# Editing an antibody against a HigA-family antidote protein

The target is a HigA-family addiction module antidote protein from Ferrovibrio, possibly just one domain of it: MLPIHPGILLERAIFARGSDPEHFIREAHIPRKLLRQVLAGERPISSGLAMRLGRILGTSPWVWIAFQERFDKAF

The starting binder is an antibody Fv: VH: EVKLQESGGGLVQPGGSLKLSCATSGFTSYWDVDYWVRQTPEKRLEWVAYIDNDEGDTYYPDTVKGRFTISRDNAKNTLYLQMSRLKSEDTAMYYCARFNFLPGSSYWGQGTTVTVSS VL: DIVLTQSPSSLSASLGDTITITCHASQNVIDYLSWYQQKPGNIPKLLIYKASSLQTGVPSRFSGSGSGTGFTLTISSLQPEDIATYYCQQINPDSITFGGGTKLEIK

A model of the two together, with the target as the first chain:
Amino acid sequence: MLPIHPGILLERAIFARGSDPEHFIREAHIPRKLLRQVLAGERPISSGLAMRLGRILGTSPWVWIAFQERFDKAF
Amino acid sequence: EVKLQESGGGLVQPGGSLKLSCATSGFTSYWDVDYWVRQTPEKRLEWVAYIDNDEGDTYYPDTVKGRFTISRDNAKNTLYLQMSRLKSEDTAMYYCARFNFLPGSSYWGQGTTVTVSS
Amino acid sequence: DIVLTQSPSSLSASLGDTITITCHASQNVIDYLSWYQQKPGNIPKLLIYKASSLQTGVPSRFSGSGSGTGFTLTISSLQPEDIATYYCQQINPDSITFGGGTKLEIK
């Protein structure tokens, strides 16, 4: 089974909170280009982004890092 | 294997400037966080600068904001700390450090001493 | 900035004792907390990351617990080589801060 790109998992987390990607991008204090690239599957989630997402979403940053690692090992 | 080595420390008068360098072996994954940290004579550990791996944004504590500048030269695998308007309380051992979130590791150089004294 | 308040600032204990060191964060840091050991004359060495994960090569008598704002480092069966200063550290996007340190002395 192919691992899911972390950007797709982020999109699911955004919808699960009752938001949508464009609203999340506007409200996050993260560069909008960076978030769009991740959500589109065009950029990996770095440690810096994982930390920011963890604070915004209330999750451990290691969750995002683990998703990214799993994706990287498959490809 | 990650190796960090600082250079450029020395004795400087108050109000002076100094530029520290940190040579890194091999370059970073997107799981790394690179920063400068100092240890005062009282043995307190205080971060002084951090640069992110995404857009190269820089961050500083209020104690050095406006006086210190972190920068990175990826072609040379070198992290820099430009220090200006130095004060006696800036006297410390300066380390460059890397925290890697996967597998969870921390690397520190051996440090370079900065002494600010008249 | 996220302030880490470490206590106690110093501690004297006997060989074989179990001791605890606490670290309180001024804001929720989830599990972004690490513990370091610095022996005299050396650079700090990572013991614990992710609040409770033991770094490779660190004896199992060291353990970490906590999440959010309250964290604890526990050292059981104290050994002579445990003479050191211990620091907590948090890493967040806008700051990387340390506790004030706990100097451990062994009788």
């Amino acid at each position: 089974m192919l691992p899911i790109h972390p950007g797709i998992l982020l999109e699911r987390a955004i919808f699960a909170r009752g938001s949508d990607p464009e609203h999340f991008i506007r409200e996050a204090h993260i560069p909008r280009k960076l978030l769009r690239q991740v959500l589109a599957g065009e950029r990996p989630i770095s440690s810096g982004l994982a930390m920011r997402l963890g604070r915004i979403l209330g999750t451990s940053p290691w969750v995002w890092i683990a998703f990214q690692e799993r994706f990287d090992k498959a490809f | 294997e990650v190796k960090l080595q600082e250079s450029g420390g020395g004795l400087v008068q108050p109000g002076g400037s100094l530029k520290l360098s940190c040579a890194t072996s091999g370059f970073t994954s997107y799981w790394d966080v690179d920063y400068w940290v100092r240890q005062t004579p009282e043995k307190r550990l205080e971060w002084v600068a951090y640069i992110d791996n995404d857009e190269g944004d820089t961050y500083y504590p209020d104690t050095v904001k406006g006086r210190f500048t972190i920068s990175r030269d990826n072609a040379k695998n070198t992290l820099y700390l430009q220090m200006s308007r130095l004060k006696s309380e800036d006297t410390a051992m300066y380390y460059c450090a890397r925290f890697n979130f996967l597998p969870g590791s921390s690397y520190w150089g051996q440090g370079t001493t900065v002494t600010v004294s008249s | 900035d996220i302030v880490l308040t470490q206590s106690p600032s110093s501690l004297s204990a006997s060989l074989g004792d179990t001791i605890t060191i606490t670290c309180h964060a001024s804001q929720n840091v989830i599990d972004y907390l690490s513990w370091y050991q610095q022996k005299p004359g050396n650079i700090p060495k990572l013991l614990i990351y992710k609040a409770s994960s033991l770094q490779t090569g660190v004896p199992s008598r060291f353990s970490g617990s906590g999440s959010g704002t309250g964290f604890t480092l526990t050292i059981s069966s104290l050994q002579p080589e445990d003479i050191a200063t211990y620091y907590c550290q948090q890493i967040n996007p806008d700051s990387i801060t340390f506790g004030g340190g706990t100097k451990l002395e062994i009788k």

The site includes a loop from Arg43 to Ser46, a helical stretch bearing Met51, Arg52 and Arg55, and another running from Pro61 to Asp72. Binder residues are prefixed H: (heavy) or L: (light) and numbered sequentially along each chain; target residues have no prefix.

All structures and binding effects here come from prediction, not laboratory measurement. Each trial edits the baseline, the best design so far, and only an improvement is carried forward.

## Contacts with Ser47 and Trp62

Does changing H:Asp32 to Tyr make a better binder than the baseline? No, the two are predicted to be on par. Either residue in this CDR-H1 position makes a backbone hydrogen bond with Ser47, which may explain why the side chain matters little. Elsewhere, L:Asn92 loses contact with Arg55.

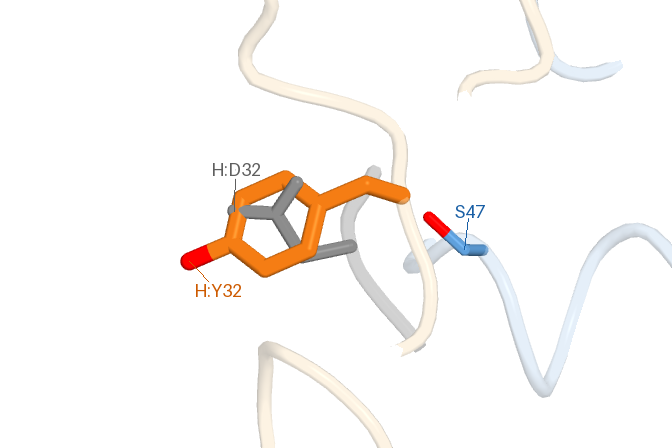
H:Asp32 to Tyr beside Ser47, with the old side chain gray, the new one orange and the target's residues blue. Throughout, dashed lines are the polar contacts of just the one model drawn; the text follows the consensus of the predictions, so the two can differ.

What is the verdict on H:Phe101 to Ile together with L:Ile30 to Pro? Detrimental, by prediction. H:Phe101 in CDR-H3 lies against Ser47, Met51, Trp62 and Ile65, while L:Ile30 in CDR-L1 meets Gly58 and Thr59. The edited binder cannot be placed with confidence. Losing the aromatic ring or stiffening the light-chain loop could be responsible.

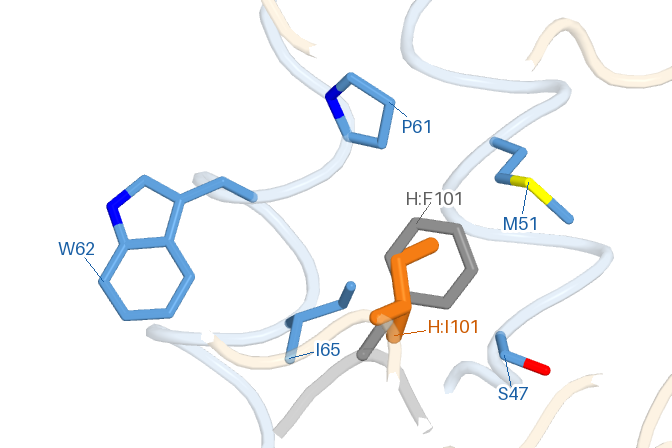
H:Phe101 to Ile, with Ser47, Met51, Pro61, Trp62 and Ile65.

What should L:Tyr49 to Lys do to binding? It is expected to weaken it. This framework tyrosine rests against Trp62, and with lysine no reliable arrangement of the complex emerges. A flexible, charged chain is plausibly a poor substitute for a ring beside tryptophan.

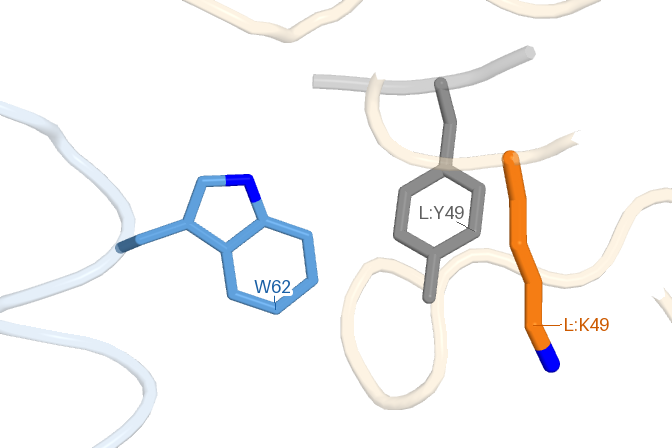
L:Tyr49 to Lys, with Trp62.

## Around Ile65, Met51 and Arg55

Does H:Trp31 to Phe with L:Asn92 to Asp help, or is it a liability? It improves predicted binding, and both edits enter the baseline. The smaller CDR-H1 ring keeps Ile65 and Gln68 but gives up Glu69. In CDR-L3, a hydrogen bond and packing with Arg55 become a salt bridge. Pairing opposite charges is an appealing explanation, but neither edit is tested alone.

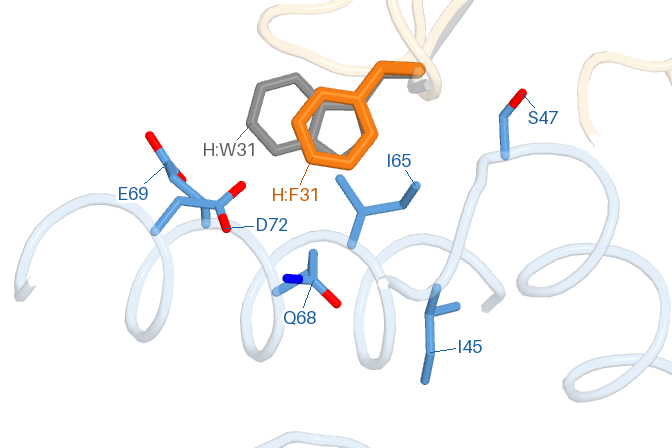
H:Trp31 to Phe, with Ile45, Ser47, Ile65, Gln68, Glu69 and Asp72.

Would L:Ile91 to Met give a better binder? Yes, a better one is predicted, and it becomes the baseline. Isoleucine packs against Met51, whereas methionine only grazes it. Nearby, L:Asp94 gains a salt bridge with Arg55, and L:Tyr32 loses its hydrogen bond to the Met51 backbone. The benefit may be indirect, with the unbranched side chain letting CDR-L3 settle differently.

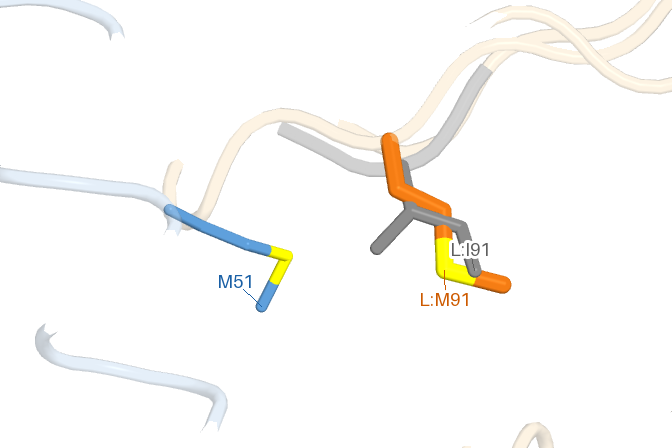
L:Ile91 to Met, with Met51.

## The Arg43 loop and Arg52

Does H:Tyr30 to Leu with H:Asp54 to Tyr beat the baseline? No, it is predicted to bind far more poorly. Leucine keeps the packing on Pro44, Ser46 and Gln68 and adds Ile45, but loses the hydrogen bond to Asp72 and part of the bonding to Ser47. In CDR-H2, aspartate's salt bridge with Arg43, hydrogen bond to Ser46 and contact with Leu34 give way to packing on Pro44 and Ser46. L:Asp94 also loses Arg55. Packing seems a poor replacement for these polar bonds, though the cost cannot be divided between the edits.

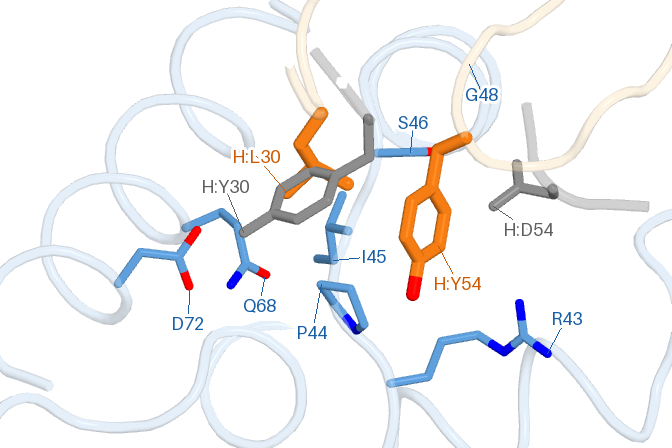
H:Tyr30 to Leu and H:Asp54 to Tyr, with Arg43, Pro44, Ile45, Ser46, Gly48, Gln68 and Asp72.

How does H:Tyr59 to Phe with L:Pro93 to Ile fare? The pair is computed to be detrimental. Without its hydroxyl, H:Phe59 cannot hydrogen-bond to Arg52, while L:Ile93 meets Met51 and Arg52 as proline does. H:Asp57 gains a salt bridge with Arg52, but L:Asp94 loses its bridge with Arg55. Either the missing hydroxyl or a disturbed CDR-L3 could account for the decline.

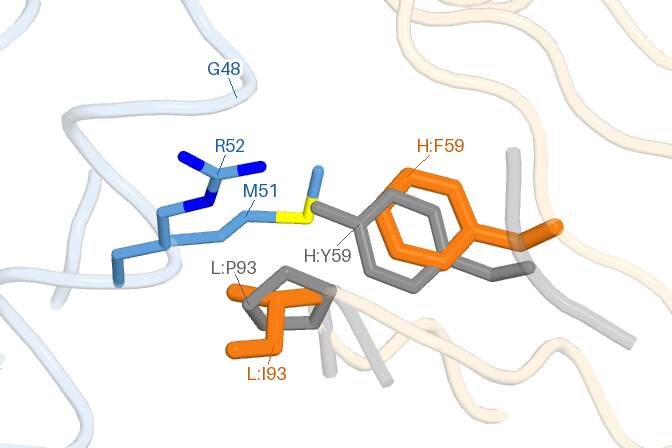
L:Pro93 to Ile and H:Tyr59 to Phe, with Gly48, Met51 and Arg52.

## The light-chain loops

What would you expect of L:Tyr32 to Thr? It is predicted to strengthen binding, and it joins the baseline. Threonine keeps Pro61 and Trp62 but no longer reaches Met51. L:Ile30 gains Gly54, while H:Phe101 loses Pro61. A smaller side chain may let CDR-L1 fit more comfortably.

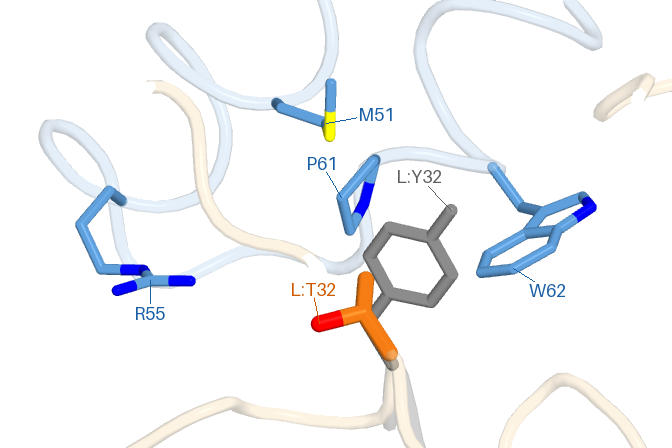
L:Tyr32 to Thr, with Met51, Arg55, Pro61 and Trp62.

Is L:Val29 to Ile a help or a liability? Neither; the prediction is neutral. Neither residue makes lasting contact with the target, so this conservative CDR-L1 edit has little to act on.

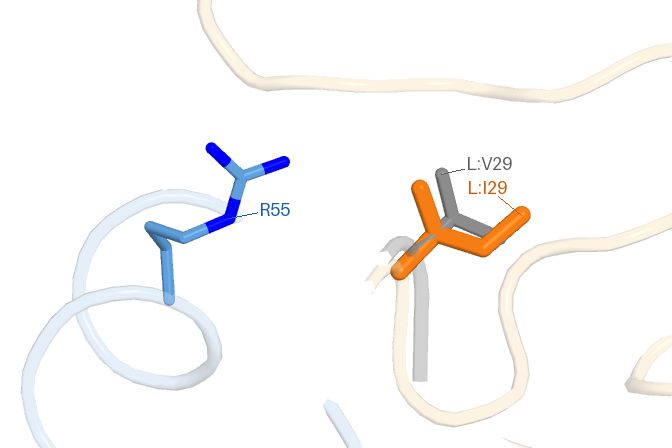
L:Val29 to Ile, with Arg55.

Would L:Pro93 to Ala yield a better binder? No, an equivalent one is predicted. Alanine keeps Met51 and Arg52 but loses Arg55, and neighboring L:Asp94 drops a salt bridge with Arg52. The proline ring appears dispensable, although that does not show whether bulkier isoleucine would be tolerated on its own.

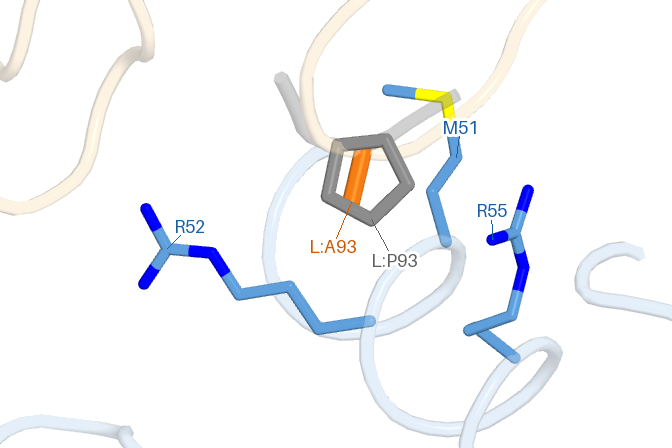
L:Pro93 to Ala, with Met51, Arg52 and Arg55.

Does L:Lys50 to Arg outdo the baseline? No, their predicted binding is about level. Both long, positive side chains lie against Trp62 from CDR-L2, apparently doing the same job.

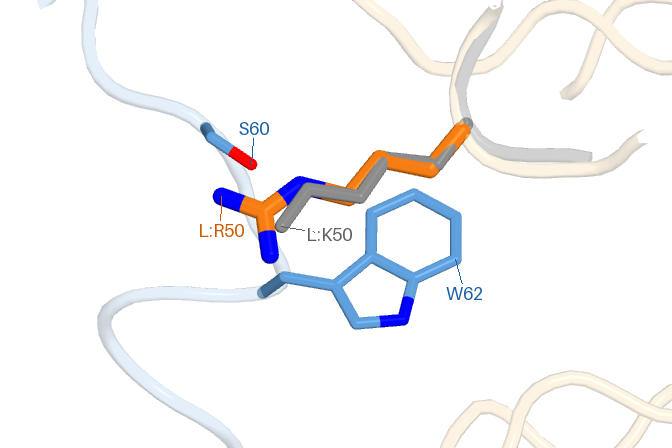
L:Lys50 to Arg, with Ser60 and Trp62.

## Around Glu69, Ser60 and Gly48

What is the verdict on H:Leu102 to Met? Neutral, as modelled. This CDR-H3 leucine packs against Glu69; methionine does too and also reaches Ile65. L:Met91 gains a backbone hydrogen bond with Arg55. The contacts do not explain why these additions bring no gain.

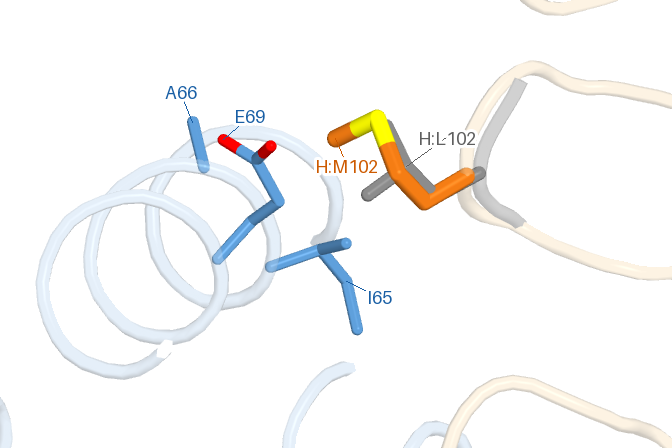
H:Leu102 to Met, with Ile65, Ala66 and Glu69.

How should L:Asp31 to Arg affect binding? Probably very little, the prediction says. Arginine still packs on Ser60 but trades the hydrogen bond there for a backbone one with Trp62. L:Ile30 shifts from Gly58 and Thr59 to Met51 and Arg55, and H:Phe101 loses its backbone bond with Trp62. Gains and losses may cancel.

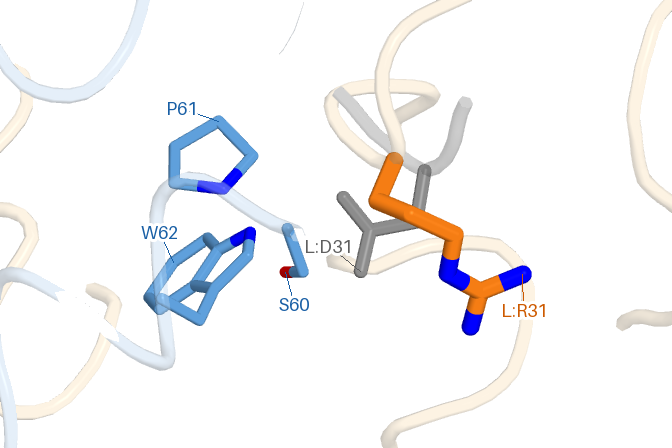
L:Asp31 to Arg, with Ser60, Pro61 and Trp62.

Does H:Asn53 to Pro improve binding or harm it? It is predicted to do neither. Asparagine only brushes Ser47, while proline sits against Gly48. H:Asp54 gains a hydrogen bond to the Leu49 backbone, and L:Asp94 loses its bridge with Arg52. CDR-H2 seems to accommodate the rigid residue without net benefit.

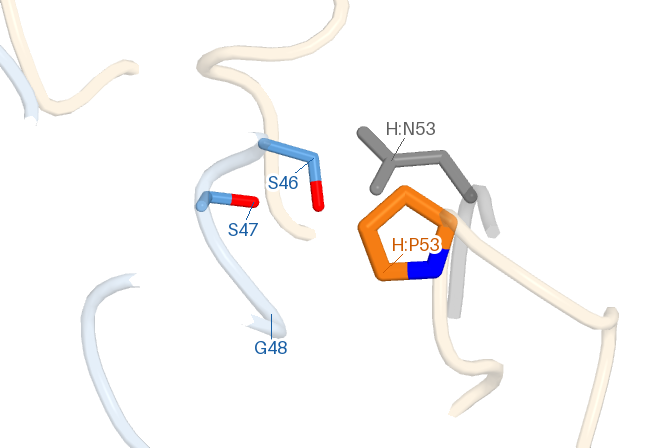
H:Asn53 to Pro, with Ser46, Ser47 and Gly48.

Would H:Leu102 to Lys give a better binder? No, the predicted result is equivalent. Lysine keeps the packing on Glu69 and adds a salt bridge to it. Water may compete for these charges, and the similar results for leucine, methionine and lysine suggest a permissive position.

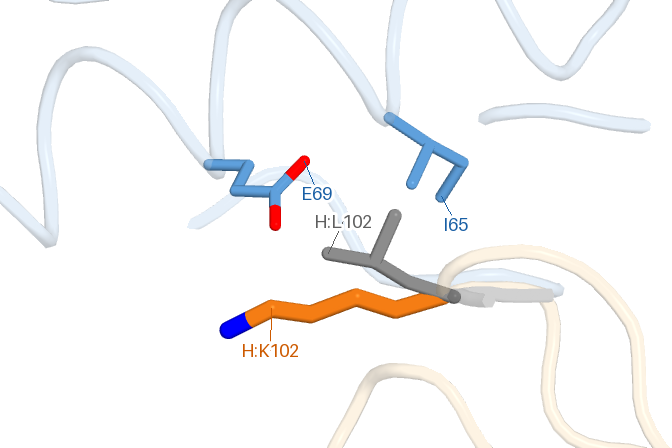
H:Leu102 to Lys, with Ile65 and Glu69.

## What this target wants

The best design carries H:Trp31 to Phe, L:Asn92 to Asp, L:Ile91 to Met and L:Tyr32 to Thr. It is predicted to bind far better than the start, with moderate confidence in the modelled interface.

Its sequence is: VH: EVKLQESGGGLVQPGGSLKLSCATSGFTSYFDVDYWVRQTPEKRLEWVAYIDNDEGDTYYPDTVKGRFTISRDNAKNTLYLQMSRLKSEDTAMYYCARFNFLPGSSYWGQGTTVTVSS VL: DIVLTQSPSSLSASLGDTITITCHASQNVIDTLSWYQQKPGNIPKLLIYKASSLQTGVPSRFSGSGSGTGFTLTISSLQPEDIATYYCQQMDPDSITFGGGTKLEIK

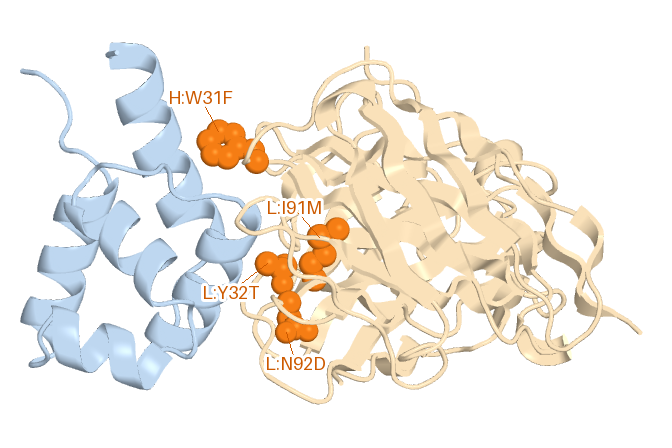
The whole final complex, with the target pale blue, the binder pale orange and side chains that differ from the start as orange spheres.

The predictions favor aromatic rings against the hydrophobic patch of Met51, Trp62 and Ile65, supplied by H:Phe31, H:Phe99, H:Phe101 and L:Tyr49. Beside them, they prefer a small threonine at L:32 and a flexible methionine at L:91.

The favored design meets the arginines with acidic or hydroxyl-bearing side chains: H:Glu55 at Arg43, H:Tyr59 and L:Asp94 at Arg52, and L:Asp92 at Arg55. H:Tyr30 and H:Asp54 supply hydrogen bonds to Asp72 and Ser46, respectively.

Extra contacts alone promise little, since H:53 and H:102 gain them without predicted benefit. The predictions argue against lysine at L:49 and, on evidence from paired edits only, against shrinking H:Phe101, putting proline at L:30 or isoleucine at L:93, and giving up the polar bonds of H:Tyr30, H:Asp54 and H:Tyr59.